Changing a nanobody against a putative cyanobacterial transcriptional regulator

The starting design is a nanobody that sits mainly against a helical surface of its target, a putative transcriptional regulator from Cyanophyceae. Every structure and outcome here comes from computation, not from an experiment.

Target sequence: MRLTTRATYSIRALLDLAMLGQVASVRAIAERQQIPAPYLEKLLIELRQAGLVCSQRGAQGGYRLARAPRRIPISAILAAVGESLDPLPAERAGAQQEGSADGLDWVTEALWRRIAQRVEQVLEETTLEDLYFDARSWQAAQSQGGGFVV

Starting nanobody: DVQLVESGGGLVQPGGSLRLSCAASGFTFSDYAMSWFRQAPGKEREFIGAITSGNGRTYYAVSEKGRFTISRDNSKNTLYLQMNSLRPEDTAVYYCAADNLGSGYDLGPPRIYWGQGTLVTVSS

A model of the two together, with the target as the first chain:
Amino acid sequence: MRLTTRATYSIRALLDLAMLGQVASVRAIAERQQIPAPYLEKLLIELRQAGLVCSQRGAQGGYRLARAPRRIPISAILAAVGESLDPLPAERAGAQQEGSADGLDWVTEALWRRIAQRVEQVLEETTLEDLYFDARSWQAAQSQGGGFVV
Amino acid sequence: DVQLVESGGGLVQPGGSLRLSCAASGFTFSDYAMSWFRQAPGKEREFIGAITSGNGRTYYAVSEKGRFTISRDNSKNTLYLQMNSLRPEDTAVYYCAADNLGSGYDLGPPRIYWGQGTLVTVSS
């Protein structure tokens, strides 16, 4: 089970903005996070359309967060870029098919739904603020004067 | 006018304990994530840990190995650092910081406010 490239880059971009705390250009974010700038620009448009970032014009233009990091759950980031995280899709876990006579397919489907609900709950409860402090904790462990490492 | 004042530093023997306090004023304390940093002589300032504004989760530098505990009392606008099993290597100036991550997404005042620090010396 892995985050997609779209999800990973979107989280990195928003985390970069949270670490910076001010407006940043697409080029600056892309350079810091080692994301191809054209790809990042497309993601930032999607994130803006979902209300997670604001754009600003002018010589000091770019993007900034539109909400406090504590109000940006990971589930909102995934939704903004059209991603979902499903550990075992119902179809691959013996999901909704013509049911068996003994109902065991229903039991395995119910198990799958419990797992999926737990994953969704984690994505909703975890916020960009949580990731910010996870990153700060990791930087400190590796710090000999370093910055954020991707 | 934002103000952070650390206290509780001093001289302690190896193996001892200290509790540092950071008194905050000039902002809505409960809206800010709060952090502890330290700076040993000749070294870069390093992150010790933080406590979030909303859910009160604590985060520690992975290297801390459980000797330090961060807490806050929003009714007293005070951040705490309990340090146990102190070693000479813990000798440093300890700083608290207020991080505006919890209060908003607007382009406002500087995000991080720093205290002036309190000296902790661990020596026999």
């Amino acid at each position: 089970m892995r985050l997609t490239t779209r999800a990973t880059y979107s989280i990195r971009a928003l985390l970069d903005l949270a670490m910076l705390g001010q407006v940043a250009s697409v080029r600056a974010i892309a350079e810091r996070q080692q994301i191809p700038a054209p790809y990042l620009e497309k993601l930032l448009i999607e994130l803006r359309q979902a209300g997670l970032v604001c754009s600003q014009r002018g010589a000091q233009g770019g993007y900034r967060l539109a909400r406090a990091p504590r109000r940006i759950p990971i589930s909102a980031i995934l939704a903004a870029v059209g991603e979902s995280l499903d550990p075992l899709p119902a179809e691959r876990a013996g999901a909704q098919q013509e049911g068996s006579a003994d109902g065991l397919d229903w039991v395995t489907e119910a198990l799958w739904r419990r797992i999926a609900q737990r994953v969704e709950q984690v994505l909703e409860e975890t916020t960009l603020e949580d990731l910010y402090f996870d990153a700060r904790s990791w930087q400190a462990a590796q710090s000999q004067g370093g910055g954020f490492v991707v | 006018d934002v103000q952070l004042v650390e206290s509780g530093g001093g001289l302690v023997q190896p193996g001892g304990s200290l509790r540092l306090s950071c008194a905050a004023s000039g902002f809505t304390f409960s809206d800010y994530a709060m952090s502890w940093f330290r700076q040993a002589p000749g070294k870069e300032r390093e992150f010790i840990g933080a406590i979030t504004s909303g859910n009160g989760r604590t985060y520690y530098a992975v290297s801390e190995k459980g000797r330090f505990t961060i807490s806050r009392d929003n009714s007293k606008n005070t951040l705490y650092l309990q340090m146990n099993s102190l070693r000479p290597e813990d000798t440093a100036v300890y700083y608290c910081a207020a991080d505006n991550l919890g209060s908003g997404y607007d382009l406002g005042p500087p995000r991080i406010y720093w205290g002036q620090g309190t000296l902790v010396t661990v020596s026999s």

Numbering runs sequentially along each chain, without an antibody scheme. The binder's Ala33, Ala50, Thr52, Tyr59 and Leu101 gather around target Phe133, while framework Phe47 rests on target Arg136, Ser137 and Ala140. Binder Arg57 and Asp99 form salt bridges with target Asp130 and Arg136, respectively. Each variant changes the best binder so far, called the template, and is compared with it.

Problem: What follows from asparagine in place of Arg57 in CDR2, with glutamate in place of Gly108 and Ile112 and serine in place of Pro110 in CDR3?

Solution: The modelled interface improves. Position 57 trades its salt bridge with target Asp130 for a hydrogen bond, and the CDR3 positions make no stable contact before or after. The pose shifts, and binder Asp99 loses its salt bridge. No single change can be credited, and all four enter the template.

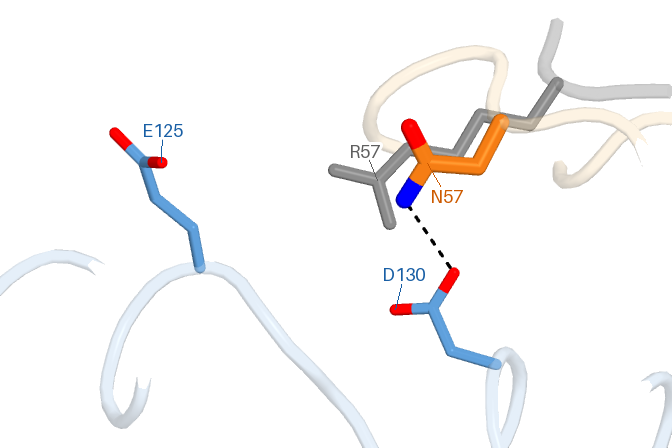
Asparagine (orange) in place of Arg57 (gray), with target Glu125 and Asp130 in blue. The close-ups each come from a single predicted structure, whose polar contacts are dashed; the text goes by what most predictions agree on, which may be fewer bonds.

Problem: How does the binder fare with arginine in place of Ser35 (CDR1) and Asp106 (CDR3), plus isoleucine in place of Thr52 and glutamine in place of Asn55 (CDR2)?

Solution: It is a far poorer predicted binder, with no reliable placement. In the template, Thr52 lies against target Glu129 and Asp130, and Asn55 hydrogen-bonds to the backbone of target Glu125. Disturbing these contacts may contribute, as may either long arginine.

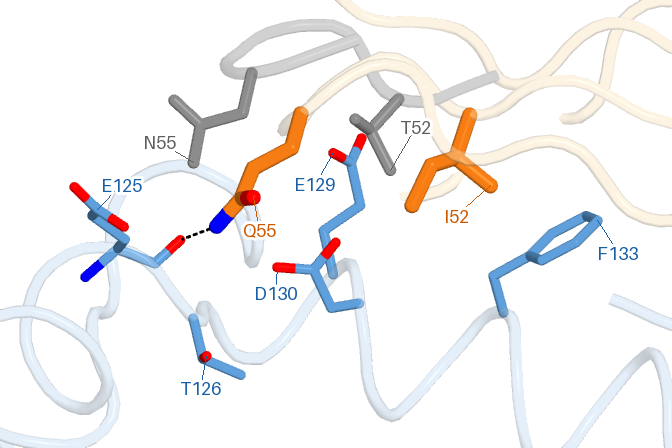
Isoleucine in place of Thr52 and glutamine in place of Asn55, with target Glu125, Glu129 and Asp130.

Problem: What does phenylalanine in place of Gly104 in CDR3 do?

Solution: The predicted effect is strongly negative. Glycine has no lasting contact, whereas the ring reaches target Gly21. However, the pose shifts and binder Phe47 leaves target Arg136, suggesting that the new contact comes at the expense of the overall fit.

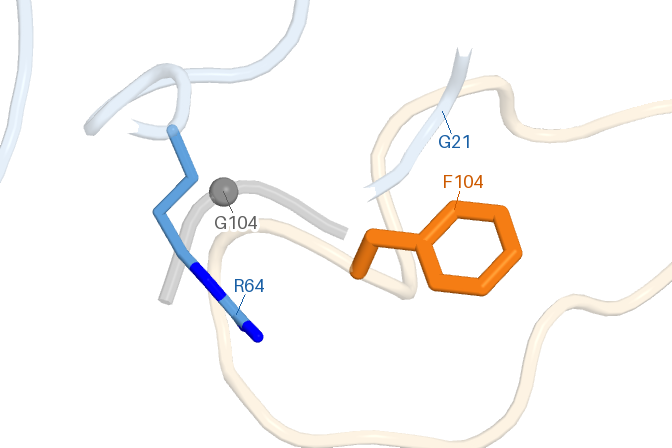
Phenylalanine in place of Gly104, with target Gly21 and Arg64 and the old binder overlaid on the new pose.

Problem: What about serine in place of Tyr105 in CDR3?

Solution: The calculation favors it, and Ser105 joins the template. Both side chains only graze target Arg64, but binder Ser103 now meets target Arg67. Removing the ring may let the loop settle closer.

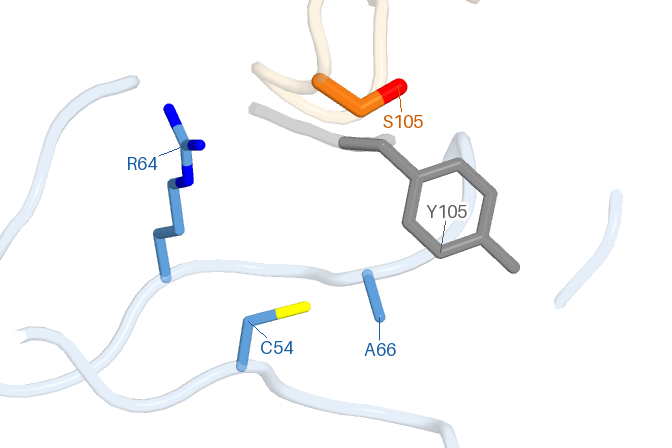
Serine in place of Tyr105, with target Cys54, Arg64 and Ala66.

Problem: A variant has methionine in place of Ala33 (CDR1), histidine in place of Asn57 (CDR2), and phenylalanine and tyrosine in place of Asn100 and Ser103 (CDR3). What happens?

Solution: The modelled interface deteriorates sharply, leaving the pose uncertain. The template's residues contact target Phe133, Asp130, Arg70 and Arg67, respectively. Every replacement is larger, so crowding is plausible, though no culprit is isolated.

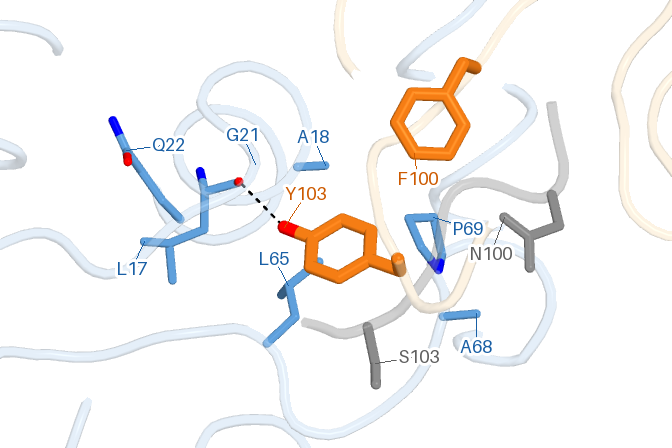
Tyrosine in place of Ser103 and phenylalanine in place of Asn100, with target Leu65, Ala68 and Pro69.

Problem: What does arginine in place of Ser35 do alone?

Solution: It is predicted to be very harmful. Serine only brushes target Phe133, while arginine presses against it. Binder Asn57 gains packing with target Asp130, but binder Asn55 loses a hydrogen bond to it. A long, charged side chain probably fits badly beside the nonpolar ring.

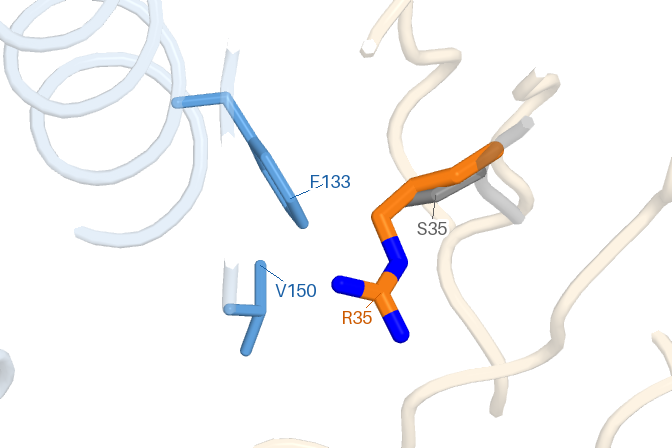
Arginine in place of Ser35, with target Phe133 and Val150.

Problem: How does lysine in place of Ser53 in CDR2 compare?

Solution: The calculation strongly disfavors it. Serine hydrogen-bonds to target Glu129, whereas lysine loses that bonding and lies against target Arg70, where like charges probably repel. Binder Asn55 also loses its hydrogen bonds.

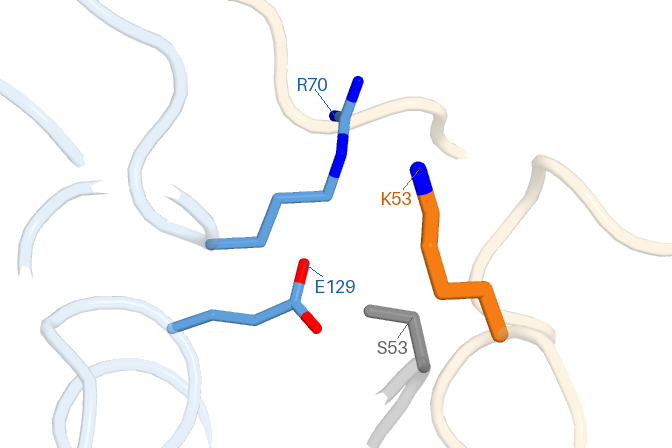
Lysine in place of Ser53, with target Arg70 and Glu129.

Problem: What is the effect of phenylalanine in place of Asp99 in CDR3?

Solution: The predicted effect is positive, and Phe99 enters the template. The aspartate has no stable partner by now, while the new ring meets target Phe133, a natural aromatic pairing. Binder Ser103 gains a backbone hydrogen bond with target Leu65, and binder Ser105 settles against target Arg64. These gains apparently outweigh contacts lost by binder Thr52, Asn55 and Asn100.

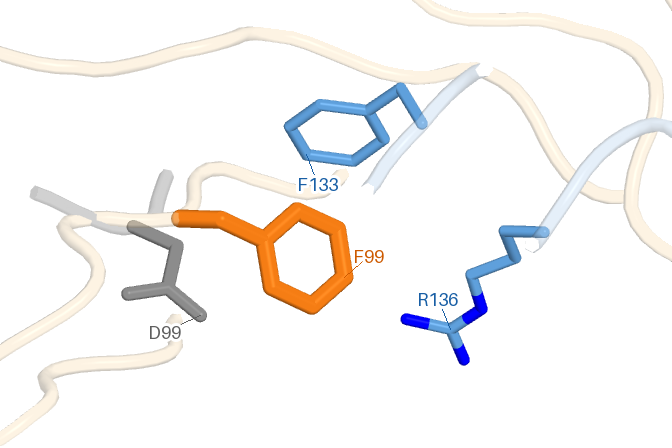
Phenylalanine in place of Asp99, with target Phe133 and Arg136.

Problem: What happens with aspartate in place of Leu107 in CDR3?

Solution: The change is predicted to be harmless but brings no gain, so the template stands. Neither residue holds a target contact, which may explain the tolerance.

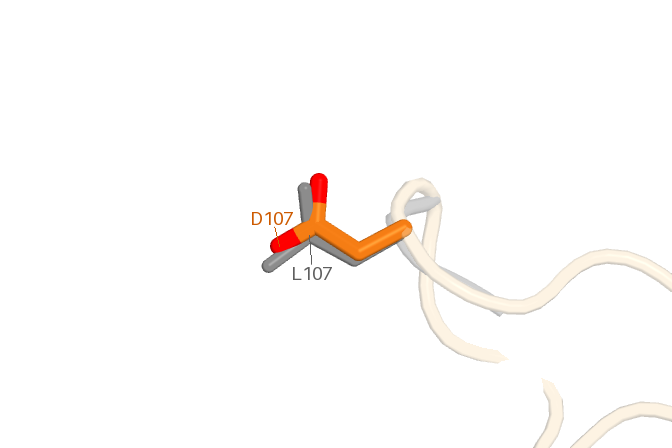
Aspartate in place of Leu107, with no target residue near enough to show.

Problem: What results from proline in place of Ser53, glycine in place of Asn57 and glutamate in place of Tyr59 in CDR2, plus tyrosine in place of Gly104?

Solution: The variant is heavily disfavored by the calculation and has no dependable pose. It removes side chains that hydrogen-bond to target Glu129 and Asp130, including a ring that covers target Phe133 and Asp134. Glutamate may also be repelled by this acidic patch, but the effects cannot be separated.

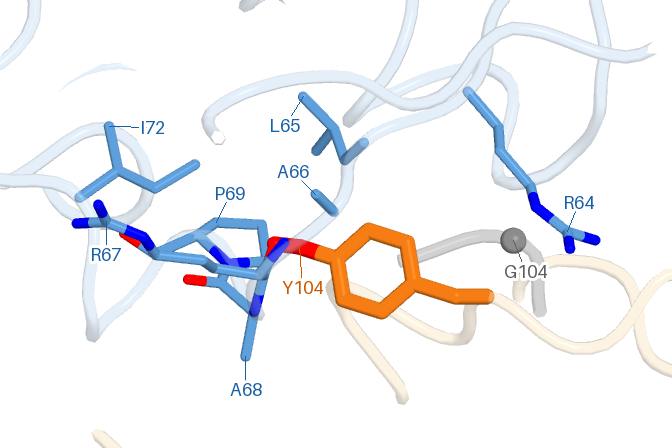
Tyrosine in place of Gly104, with target Arg64, Leu65 and Arg67.

Problem: How does a variant fare with histidine in place of Ala33, alanine in place of Gly54 (CDR2), and tryptophan in place of both Ser103 and Glu108?

Solution: It is a much poorer predicted binder, and its position is unresolved. In the template, Glu108 now forms a salt bridge with target Arg71, which tryptophan cannot make. Larger residues may also disrupt the fit at target Phe133 and Leu65.

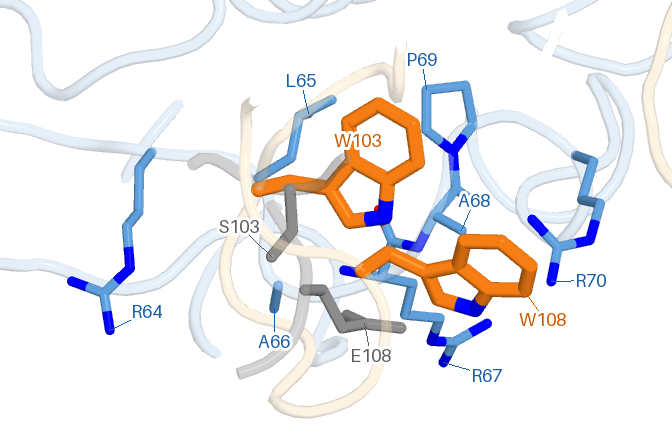
Tryptophan in place of Ser103 and Glu108, with target Leu65, Arg67 and Arg70.

Problem: What does valine in place of Gly54 do?

Solution: The predicted effect is about neutral, and the template keeps glycine. Glycine skims target Glu129, while valine leans on target Arg70. An added contact need not bring a benefit.

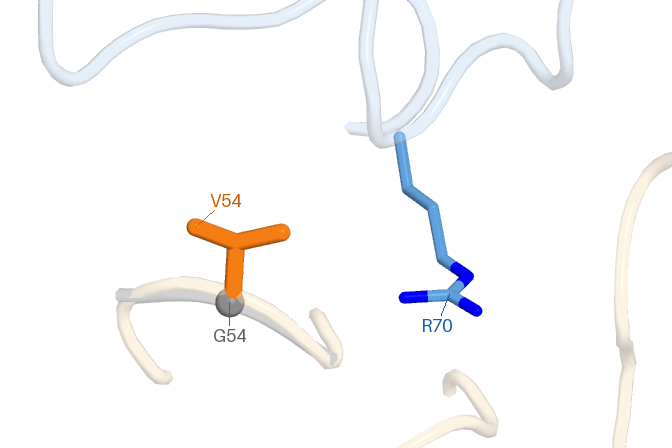
Valine in place of Gly54, with target Arg70.

Problem: What about leucine in place of Ala50 in CDR2?

Solution: The modelled interface deteriorates greatly. Both residues touch target Phe133, but binder Phe47 now abandons target Arg136, Ser137 and Ala140 for target Phe148. The extra bulk seems to pry the framework off the helix.

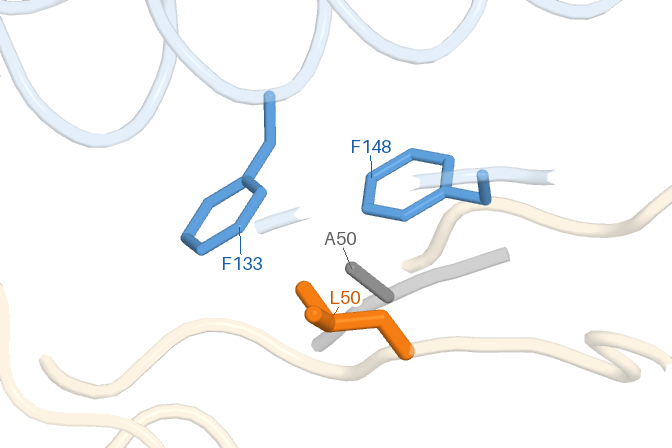
Leucine in place of Ala50, with target Phe133 and Phe148.

Problem: How does aspartate in place of Asn55 compare?

Solution: The calculation shows no real preference, so asparagine stays. Its hydrogen bond and packing with target Glu125 vanish in the variant, but binder Thr52 gains contact with target Glu129 and a hydrogen bond to target Asp130, perhaps compensating.

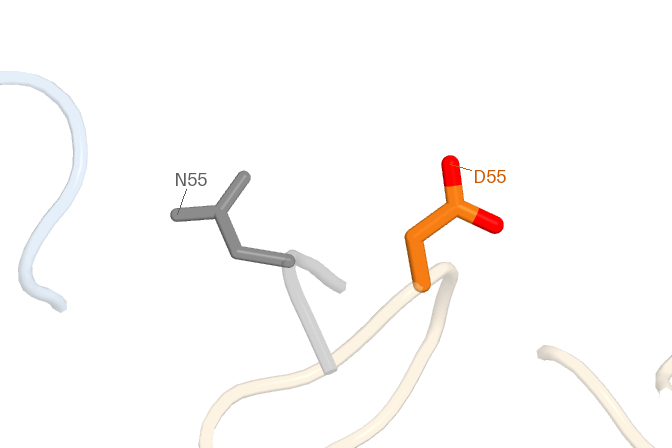
Aspartate in place of Asn55, with the old binder overlaid on the new pose and no target residue in range.

Problem: What follows from tyrosine in place of Leu101 in CDR3?

Solution: The change is predicted to be severely harmful. Tyrosine keeps leucine's contacts with target Pro69 and Tyr132 but swaps target Glu129 for Phe133, which binder Phe99 no longer touches. The two binder rings may compete for space.

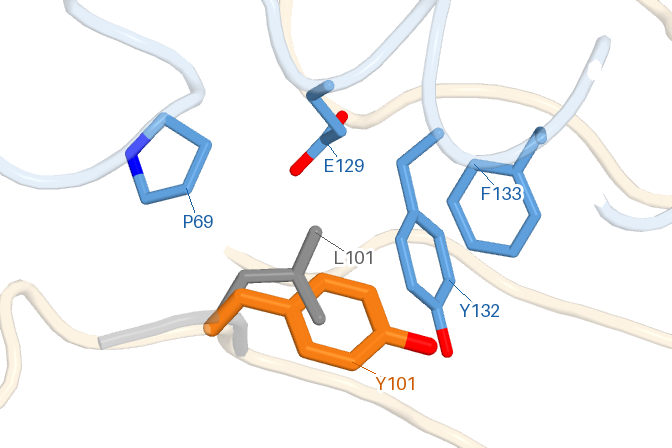
Tyrosine in place of Leu101, with target Pro69, Glu129, Tyr132 and Phe133.

Problem: What happens with histidine in place of both Ala33 and Asn57, serine in place of Asn55, and glutamate in place of Ser103?

Solution: The predicted effect is large and negative. The replaced residues contact target Phe133, Asp130, Glu125, Leu65 and Arg67, so much of the interface is altered at once. Without a trustworthy pose, the cause remains open.

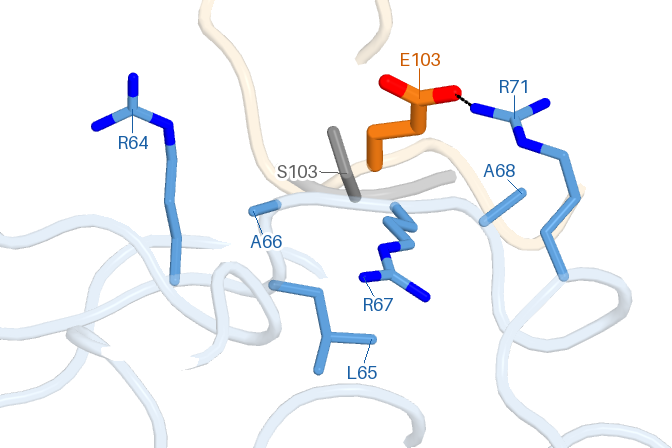
Glutamate in place of Ser103, with target Arg64, Leu65 and Arg67.

Problem: What results from tyrosine in place of Asp31 (CDR1), aspartate in place of Phe99, tryptophan in place of Leu101 and threonine in place of Glu108?

Solution: The modelled interface deteriorates badly. In a shifted pose, binder Tyr31 makes a backbone hydrogen bond to target Arg70, and binder Trp101 rests on target Ala68 and Pro69. However, position 99 only grazes target Phe133, the salt bridge to target Arg71 disappears, and binder Ser103 leaves target Leu65 and Arg67. Together, these losses probably outweigh the gains.

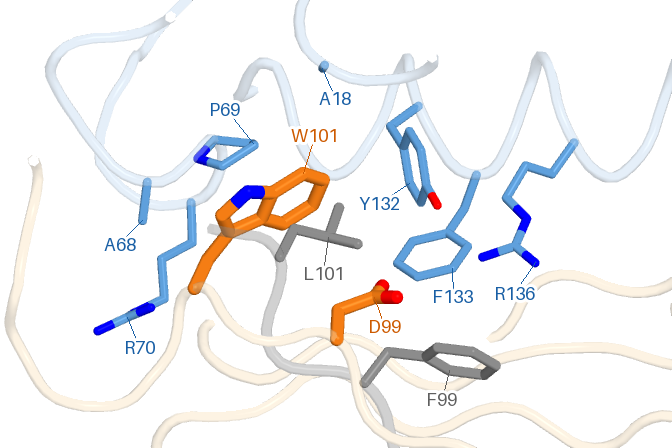
Tryptophan in place of Leu101 and aspartate in place of Phe99, with target Ala68, Pro69 and Phe133.

The best design carries Asn57, Phe99, Ser105, Glu108, Ser110 and Glu112. It is a far better predicted binder than the start, with a confidently modelled interface.

Final nanobody: DVQLVESGGGLVQPGGSLRLSCAASGFTFSDYAMSWFRQAPGKEREFIGAITSGNGNTYYAVSEKGRFTISRDNSKNTLYLQMNSLRPEDTAVYYCAAFNLGSGSDLEPSREYWGQGTLVTVSS

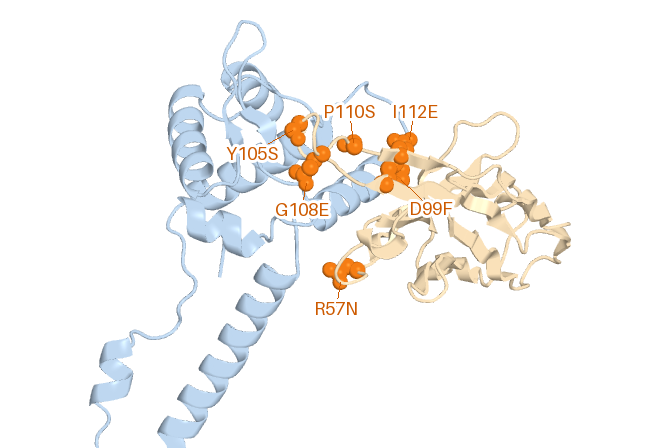
The final complex, with the target pale blue, the binder pale orange and side chains that differ from the start as orange spheres.

The predictions favor a close nonpolar fit around target Phe133, with aromatic residues at binder positions 47, 59 and 99, small alanines at 33 and 50, and leucine at 101 against nearby target Pro69 and Tyr132. Along the target's acidic Glu129 and Asp130, they favor neutral hydrogen-bonding partners: binder Ser53, Asn57 and Tyr59. In CDR3, small Ser103 and Ser105 suit the target stretch from Arg64 to Arg67, and Glu108 pairs with target Arg71. Support is less direct for binder positions 33, 57, 59, 103 and 108, which change only in groups, and for 47, which never changes.

Binder positions 54, 55 and 107 each tolerate the single change tried. The calculations argue against arginine at 35, lysine at 53, and added bulk at 50, 101 or 104, where new contacts come with the loss of established ones.